# Substitutions in an antibody Fv against a Vibrionaceae pyridoxamine 5-phosphate oxidase

The binder covered a largely helical surface of its target, a pyridoxamine 5-phosphate oxidase sequence from Vibrionaceae that may be a single domain of the protein. This surface joined helical stretches from early and late in the chain with the N-terminal loop, and it mixed charged, aliphatic and aromatic side chains.

Target sequence: MSQNLALLPPDEKQMIELDKQASYAVWQVKNGVAERGILLQQAQAQTEDSMREHFEHCVEKYSKIMGL

Starting Fv: VH: EVQLVESGAEVKKPGASVKVSCKASGYTFTFDYIHWVRQAPGQRLEWMGWINPKFDRTKYSQKFQDRVTITRDTSASTAYMELSSLRSEDTAIYYCARAQLLYLFDSSGKIIFVTDYWGQGTLVTVSS VL: QSALTQPASVSGSPGQSITISCTGTSSNIGGSDDVSWFQQHPGKAPKLMLYDVSKRPSGVSSRFSGSKSGNTASLTISGLQAEDEADYYCSSSTSNGSIVFGGGTKLTVL

Here is the predicted structure of the unmutated complex.
């Protein structure tokens, strides 16, 4: 599925990696592997506003899907 | 309340082109993809392509790739589908649909599109 | 592009359960769990009922369930109601992002 990430423009590749990161983080919280605080911590770790906004959007998306 | 509002019905002659618009509201337009899907009378749904509005990156169905162009205007939160060299078999309802890209970590680690909101459809009639 | 195969029609009585099949190949349904189901009433846009084989979007009744075995996905509707009378389409995607649809199944509630 993501086997062609190296062929994407760097910005789009990075946004897909943030999507994956958000999916994993929400899964960890839902399954009790991590505390909810990691969601805010990972959003705040993004140094660019556009990256943080995308990560926050993905966290909201996966939270609805996983029932968090 | 996510909403996709498409442009009005069109009547075209063979050989012409049509451009259908799809205005999105209720979410940030650049966060999700827009798919274009058509349905001829009494026929199946047929995928034409998608656009990632943030990066203006498109993917087209092999059937349509020579005749379809999908574009967007991010300042207007609007996607467009243009189909050229129209034929009578292009008579159909043309839908836009918002698609969330999901990474399914818990299902096999794959990426899928989930088309959760659809426009009302635009009837394009091609008659000689 | 290969189409997914669905029966042209199925029917059931109110309160019964029915199942609609969607058969593809190892390159789509058989190779992934990316299967969606759409309900379409006459003159209306499709409505997403299931995605990823069996997941329901918010607001979709638990009467709608899905499964997959090999190259065949199934939509099951329990407790049939008159409002369930509609056309039903399956879809699947490939890893390159292309989408294929089934031919549709007309469900009649008698």
């Amino acid at each position: 599925m993501s086997q062609n990430l190296a062929l994407l423009p760097p910005d789009e590749k990075q946004m897909i990696e943030l999507d994956k990161q958000a999916s994993y983080a929400v899964w960890q919280v839902k399954n009790g592997v991590a505390e909810r605080g990691i969601l805010l911590q990972q959003a705040q770790a993004q140094t660019e506003d556009s990256m943080r906004e995308h990560f926050e959007h993905c966290v909201e998306k996966y939270s609805k899907i996983m029932g968090l | 309340e996510v909403q996709l509002v498409e442009s009005g019905a069109e009547v075209k002659k063979p050989g012409a082109s049509v451009k259908v618009s799809c205005k999105a509201s209720g979410y940030t337009f650049t966060f999700d993809y827009i798919h274009w899907v058509r349905q001829a009378p009494g026929q199946r749904l047929e995928w034409m392509g998608w656009i990632n509005p943030k990066f203006d990156r498109t993917k087209y169905s092999q059937k349509f790739q020579d005749r379809v162009t999908i574009t967007r205007d991010t300042s207007a939160s609007t996607a467009y589908m243009e189909l050229s060299s129209l034929r009578s078999e292009d008579t159909a309802i043309y839908y836009c649909a918002r698609a969330q890209l999901l990474y399914l970590f818990d299902s096999s680690g794959k990426i899928i599109f989930v088309t959760d909101y659809w426009g009302q459809g635009t009837l394009v009639t091609v008659s000689s | 592009q290969s189409a997914l195969t669905q029966p042209a029609s199925v029917s059931g009585s109110p309160g019964q359960s029915i199942t609609i099949s969607c058969t593809g190949t190892s390159s789509n349904i058989g190779g992934s769990d990316d299967v969606s189901w759409f309900q379409q009433h006459p003159g209306k846009a499709p409505k997403l009922m299931l995605y990823d084989v069996s997941k329901r979007p918010s607001g979709v009744s638990s009467r709608f369930s899905g499964s997959k075995s090999g190259n065949t996905a199934s939509l099951t509707i329990s407790g049939l109601q008159a409002e369930d009378e509609a056309d039903y389409y399956c879809s699947s995607s490939t890893s390159n992002g292309s989408i294929v649809f089934g031919g549709g199944t007309k469900l009649t509630v008698l």

All structures and binding outcomes below were computed, and none was tested by experiment. Residues are numbered sequentially along each chain, not by an antibody scheme.

In the starting model, CDR-H2 lay over target Asp11, Glu12 and Met15, and CDR-H1 met target His57. The long CDR-H3 reached target Met1 and the helical faces from Lys20 to Trp27 and from Lys61 to Ile65. Each mutant was made from, and compared with, the best design so far, called the parent.

## 1. Light-chain S95G

Light-chain S95G left predicted binding about the same, and the parent was kept. This CDR-L3 serine had only grazed target Met1 and Gln3, and glycine grazed Ser2, so there was apparently little to lose.

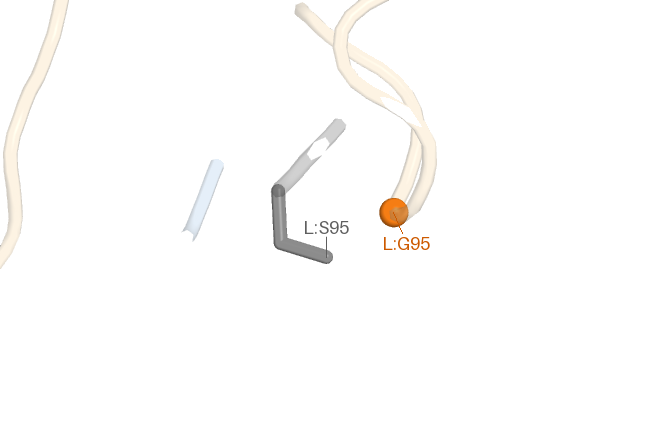
Light-chain S95G, with the old binder overlaid on the new pose, the old side chain gray and the new orange; target residues, blue in close-ups, are too distant to appear here. Throughout, dashed lines are the polar contacts of just the one model drawn; the text goes by what most predictions agree on, which may be fewer bonds.

## 2. Heavy-chain F31G+D32G

Heavy-chain F31G+D32G was predicted to impair binding and was dropped. In CDR-H1, Phe31 had rested against target His57, which Asp32 also brushed. Neither glycine held a steady contact, although heavy-chain Thr28 now met His57. Lost aromatic packing or a floppier loop could be responsible, but the two substitutions were not separated.

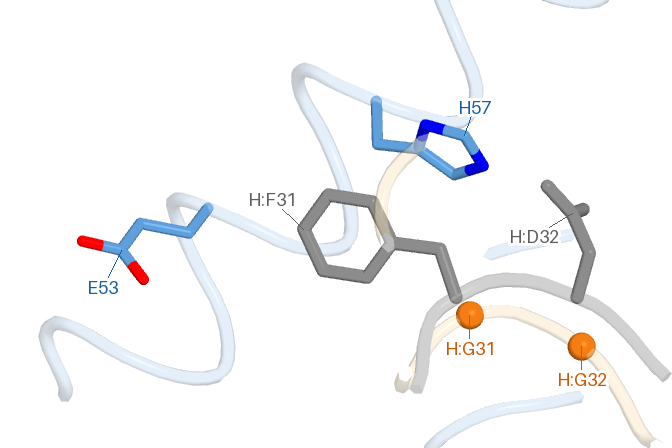
Heavy-chain F31G+D32G beside target Glu53 and His57.

## 3. Heavy-chain Q100D

The calculation disfavored heavy-chain Q100D, so the parent stayed. Both glutamine and aspartate at this CDR-H3 position lay against target Lys61, and no salt bridge appeared despite the opposite charges. Aspartate may have been too short to pair well with the lysine while still paying to shed water.

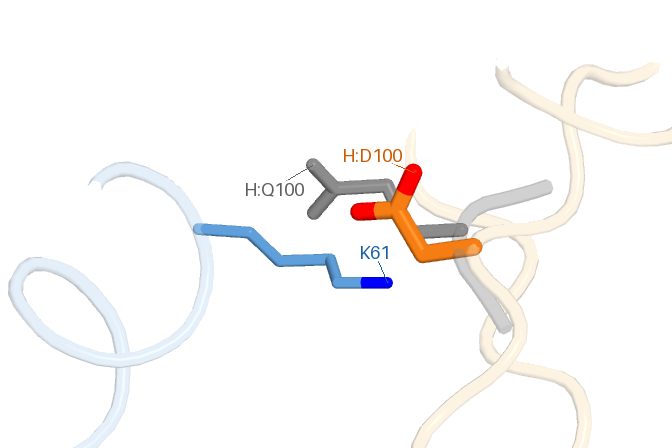
Heavy-chain Q100D with target Lys61.

## 4. Heavy-chain D32N+F113L

Heavy-chain D32N+F113L was predicted to bind more tightly and became the parent. Asn32 gave up the aspartate's faint contact with target His57. In CDR-H3, Leu113 settled against target Met1, whereas phenylalanine had found no steady partner. Heavy-chain Tyr33 also gained contact with Met1, and heavy-chain Ile111 with target Lys20. A better hydrophobic fit around the methionine is plausible, though neither substitution can be credited alone.

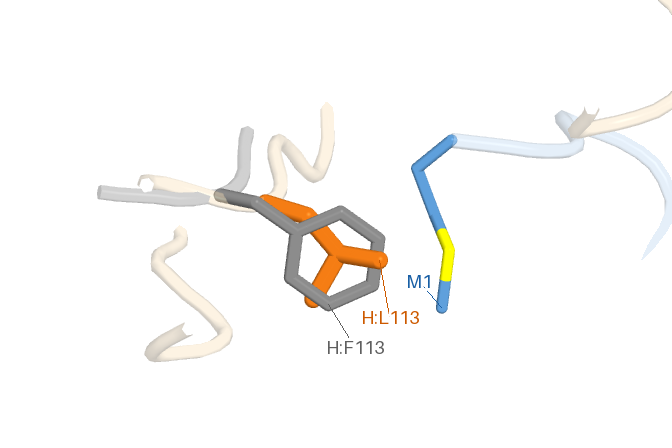
Heavy-chain F113L with target Met1.

## 5. Light-chain N96D

Light-chain N96D was computed to be roughly neutral and was not kept. Asparagine and aspartate both skimmed target Ser2, suggesting that this part of CDR-L3 was too peripheral for the new charge to matter.

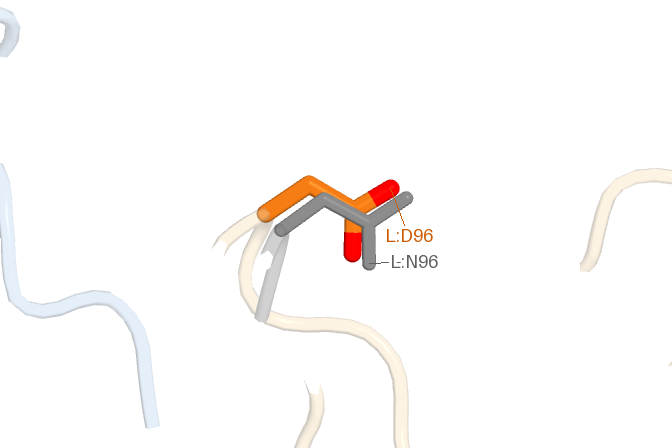
Light-chain N96D, with no target residue near enough to be drawn.

## 6. Light-chain S95D

Light-chain S95D was favored by the calculation and carried forward. Serine had lightly touched target Ser2 and Gln3, and aspartate only brushed Ser2, so direct contacts did not explain the gain. Elsewhere, heavy-chain Ile111 formed a backbone-to-backbone hydrogen bond with target Met1, while heavy-chain Arg57 left target Leu8. Since glycine had been neutral here, the benefit probably came from adding aspartate, perhaps through an indirect effect on the target's N-terminus.

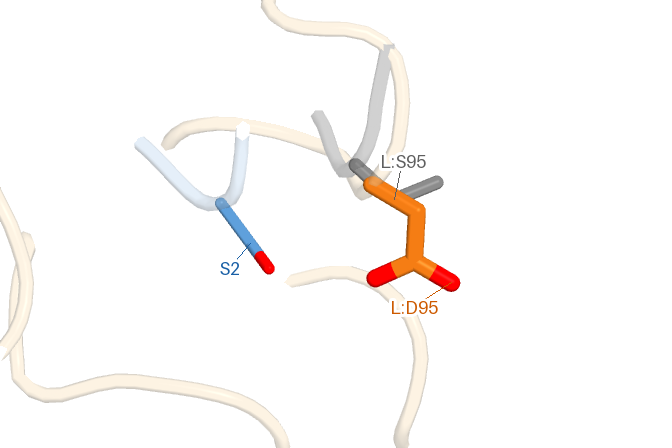
Light-chain S95D near target Ser2.

## 7. Heavy-chain F31S + light-chain S32W

Heavy-chain F31S + light-chain S32W was predicted to bind much more weakly and was discarded. Serine still met target His57, but with far less surface to offer than phenylalanine. In CDR-L1, tryptophan leaned on target Ser2, replacing a marginal contact with Met1. Heavy-chain Leu104 also lost target Tyr62. Both mutants lacking heavy-chain Phe31 had now fared poorly, which suggests that the ring was useful, although each carried a second substitution.

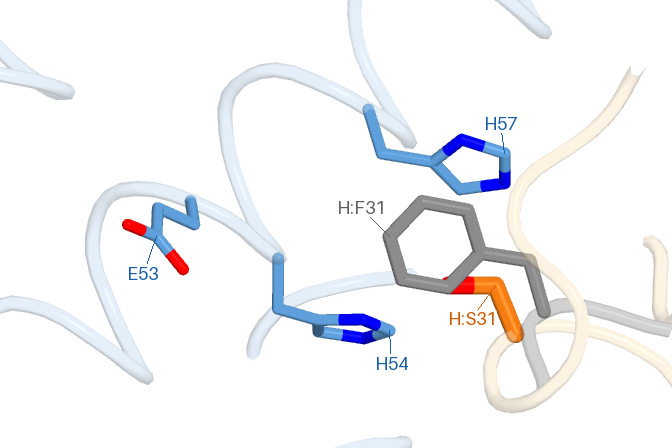
Heavy-chain F31S beside target Glu53, His54 and His57.

## 8. Heavy-chain N52D + light-chain D34L

The calculation strongly disfavored heavy-chain N52D + light-chain D34L, and the parent stood. Heavy-chain Asn52 had hydrogen-bonded to target Glu12, and light-chain Asp34 to the backbone of target Met1. The mutant could not be placed reliably on the target, so its contacts are unknown. In principle, aspartate would put a like charge beside Glu12, and a leucine side chain could not hydrogen-bond to Met1.

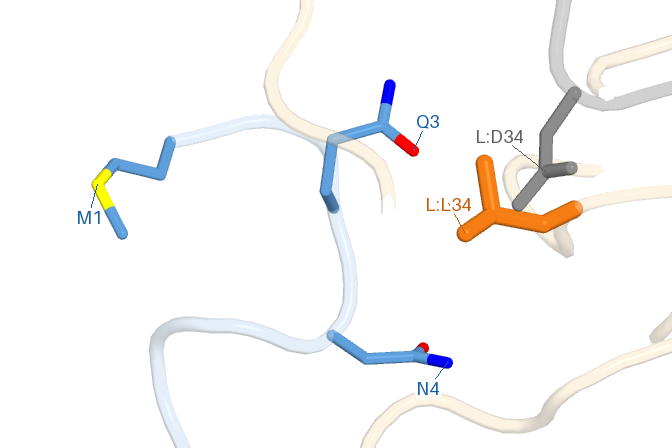
Light-chain D34L with target Met1, Gln3 and Asn4.

## 9. Heavy-chain F55N

Heavy-chain F55N was computed to be highly unfavorable and was rejected. The CDR-H2 phenylalanine had spread across target Asp11, Glu12 and Met15, whereas asparagine made a hydrogen bond to Glu12. That polar link apparently could not replace a broad ring covering the helix surface.

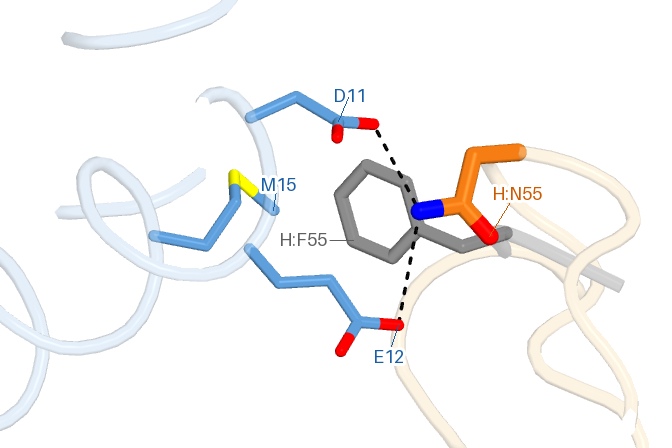
Heavy-chain F55N with target Asp11, Glu12 and Met15.

## 10. Heavy-chain F105V

Heavy-chain F105V was predicted to improve binding and joined the substitutions already in the parent. Just before the change, this CDR-H3 phenylalanine had contacted target Tyr24, while valine reached both Tyr24 and Trp27. The compact, branched side chain may have fitted these rings more easily. Heavy-chain Arg57 also regained target Leu8, and heavy-chain Ile111 lost its backbone hydrogen bond to target Met1.

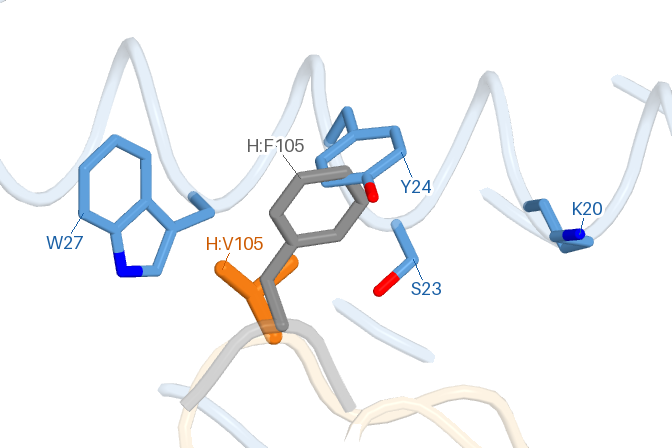
Heavy-chain F105V among target Lys20, Ser23, Tyr24 and Trp27.

## 11. Heavy-chain L101I+L104Y

Much weaker binding was predicted for heavy-chain L101I+L104Y, which was set aside. Ile101 preserved a backbone hydrogen bond to target Lys61 but lost the leucine's contact with target Ile16. Leu104 had sat against target Tyr62, whereas Tyr104 merely grazed target Ser23. New contacts from heavy-chain Tyr103 to target Ile16 and Asp19 did not compensate. This stretch of CDR-H3 may be sensitive to side-chain shape, but either substitution could have caused the loss.

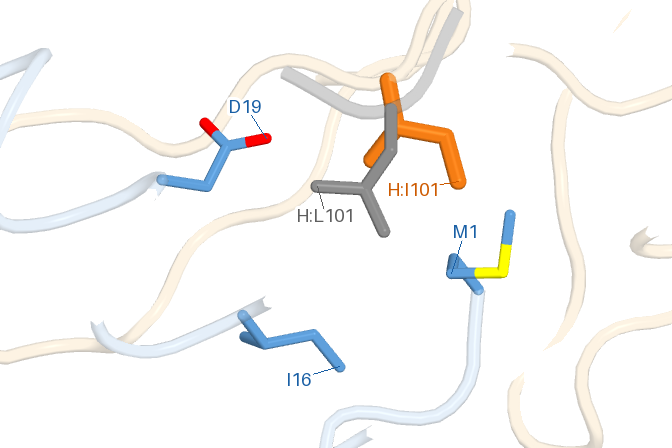
Heavy-chain L101I with target Met1, Ile16 and Asp19.

## 12. Heavy-chain Y103I

Heavy-chain Y103I made little difference to predicted binding, so tyrosine stayed. Isoleucine retained the contact with target Lys20 and the backbone hydrogen bonds to target Ser23 and Tyr62, and it also reached Ile16 and Asp19. Meanwhile, heavy-chain Leu101 and Leu104 lost target Ile16 and Tyr62, respectively. Gains may have offset losses, with the backbone bonds largely indifferent to the side chain.

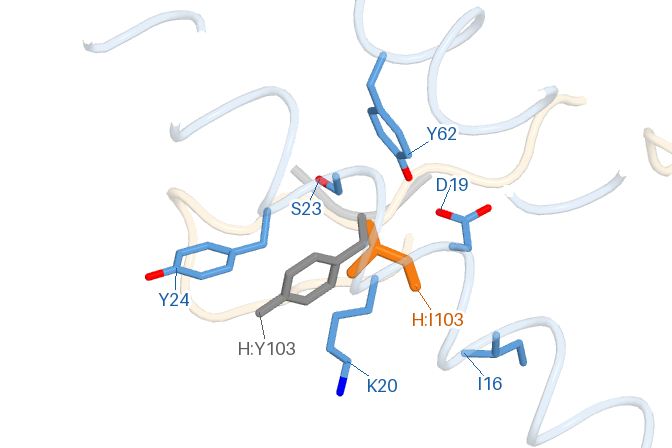
Heavy-chain Y103I among target Ile16, Asp19, Lys20, Ser23, Tyr24 and Tyr62.

## 13. Heavy-chain K54R

The calculation neither favored nor disfavored heavy-chain K54R, and lysine was retained. Both side chains ran along target Met15, and arginine added a hydrogen bond to target His54. Competition from water may have made that extra bond worth little.

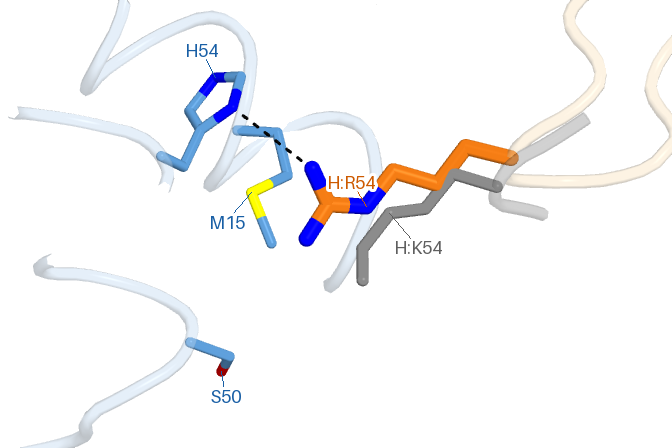
Heavy-chain K54R with target Met15, Ser50 and His54.

## 14. Heavy-chain R57K+L102Y

Heavy-chain R57K+L102Y was predicted to impair binding severely and was dropped. In CDR-H2, lysine kept the salt bridge to target Glu12 but lacked arginine's packing against Leu8 and Glu12. Nearby, heavy-chain Asn52 lost its hydrogen bond to Glu12, and heavy-chain Lys54 left target Met15. In CDR-H3, Tyr102 met target Lys61, Tyr62 and Ile65, as leucine had. A loosened CDR-H2 network is one explanation, but the bulkier tyrosine could also have contributed.

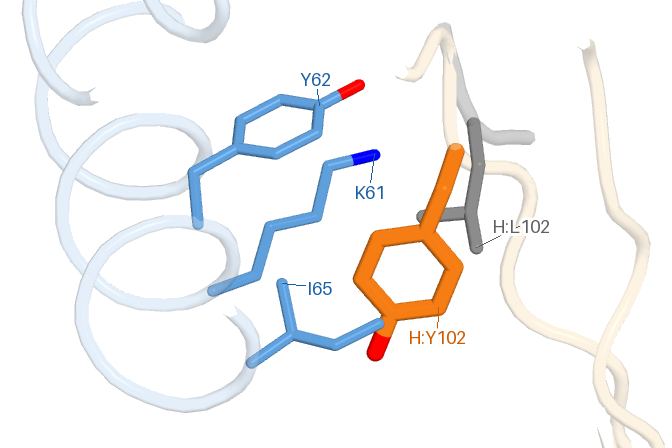
Heavy-chain L102Y against target Lys61, Tyr62 and Ile65.

## 15. Heavy-chain I111N

With heavy-chain I111N, predicted binding was essentially unchanged, and the parent remained. Isoleucine had contacted target Met1 and Lys20 and made a backbone hydrogen bond to Gln3. Asparagine instead bonded backbone to backbone with Met1, suggesting that the target's N-terminal loop could be held in more than one way.

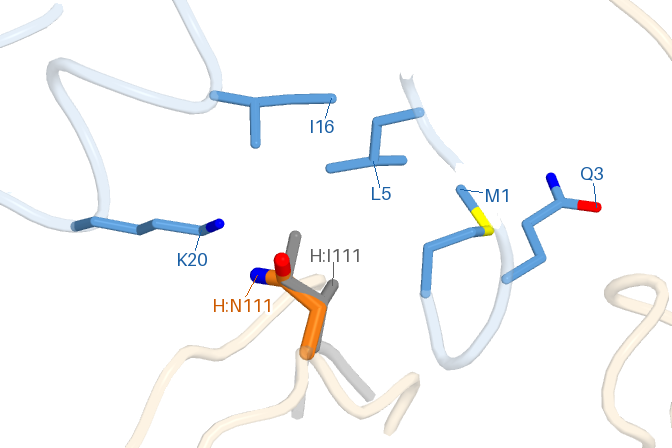
Heavy-chain I111N with target Met1, Gln3, Leu5, Ile16 and Lys20.

## 16. Heavy-chain R57M

Heavy-chain R57M was computed to be strongly unfavorable and was not adopted. Methionine still lay against target Leu8 and Glu12 but could not form the salt bridge, and heavy-chain Phe55 lost target Met15. Because packing at position 57 survived, the missing positive charge is the likeliest cause.

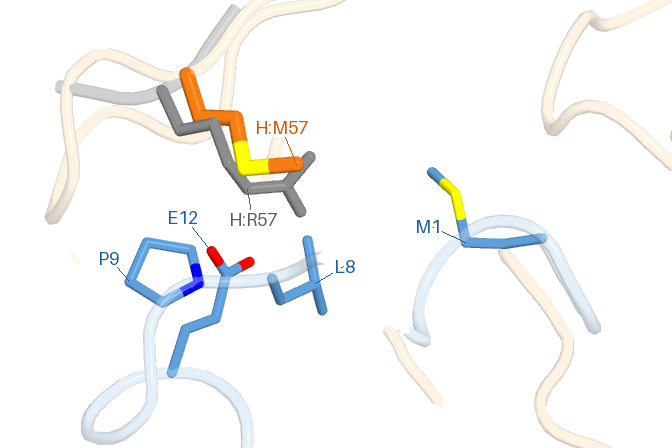
Heavy-chain R57M with target Met1, Leu8, Pro9 and Glu12.

## 17. Heavy-chain L102K

Heavy-chain L102K was predicted to bind far more weakly, leaving the parent in place. Leucine had nestled among target Lys61, Tyr62 and Ile65, whereas lysine held only Ile65. Heavy-chain Leu104 also lost Tyr62. A positive charge probably suited neither the hydrophobic patch nor the neighboring target lysine.

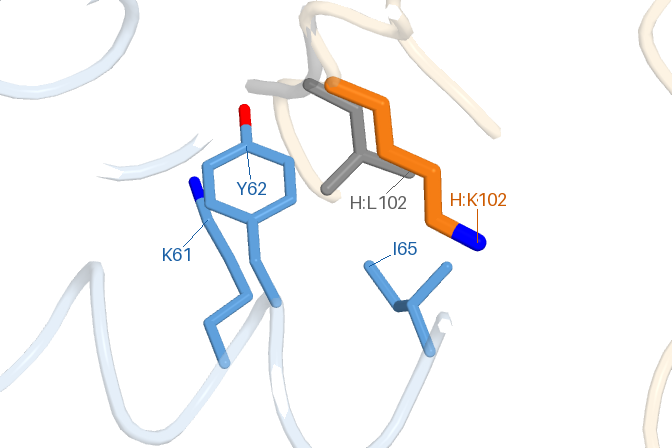
Heavy-chain L102K beside target Lys61, Tyr62 and Ile65.

## The final design

The best design was mutant 10, carrying heavy-chain D32N+F105V+F113L and light-chain S95D. It was predicted to bind far more tightly than the starting Fv, and its interface was modelled with confidence.

Final Fv: VH: EVQLVESGAEVKKPGASVKVSCKASGYTFTFNYIHWVRQAPGQRLEWMGWINPKFDRTKYSQKFQDRVTITRDTSASTAYMELSSLRSEDTAIYYCARAQLLYLVDSSGKIILVTDYWGQGTLVTVSS VL: QSALTQPASVSGSPGQSITISCTGTSSNIGGSDDVSWFQQHPGKAPKLMLYDVSKRPSGVSSRFSGSKSGNTASLTISGLQAEDEADYYCSSSTDNGSIVFGGGTKLTVL

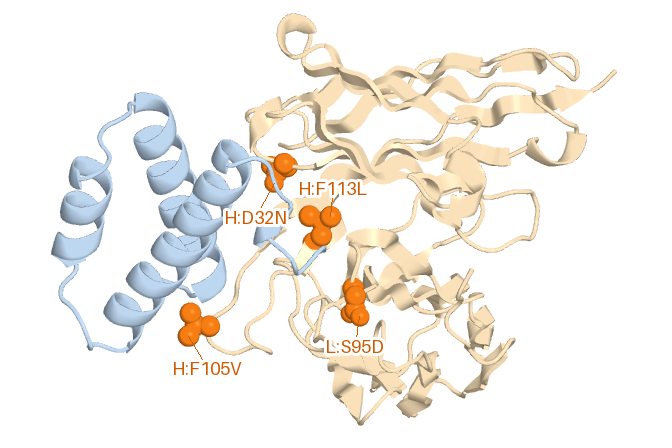
The final complex, with the target pale blue, the binder pale orange and the side chains that differ from the start as orange spheres.

## What this target wants from a binder

Around target Glu12 and Met15, the predictions favored an aromatic ring at heavy-chain 55 and arginine at heavy-chain 57, with heavy-chain Asn52 supplying a hydrogen bond. On the patch formed by target Lys61, Tyr62 and Ile65, they favored leucine at heavy-chain 102 and glutamine over aspartate at heavy-chain 100. Against target Tyr24 and Trp27, a compact valine at heavy-chain 105 was preferred to phenylalanine. Near the target's N-terminus, light-chain Asp95 was favored for reasons the contacts left unclear.

Paired substitutions gave less certain support for heavy-chain Phe31 on target His57, for leucines at heavy-chain 101, 104 and 113, and for light-chain Asp34 at the backbone of target Met1. Heavy-chain 54, 103 and 111 and light-chain 96 tolerated the replacements tried.

The predictions argued against removing the charge that paired with target Glu12, and against trading hydrophobic packing at heavy-chain 55 or 102 for a polar or charged group. An added hydrogen bond or a nearby opposite charge was not in itself enough to improve predicted binding.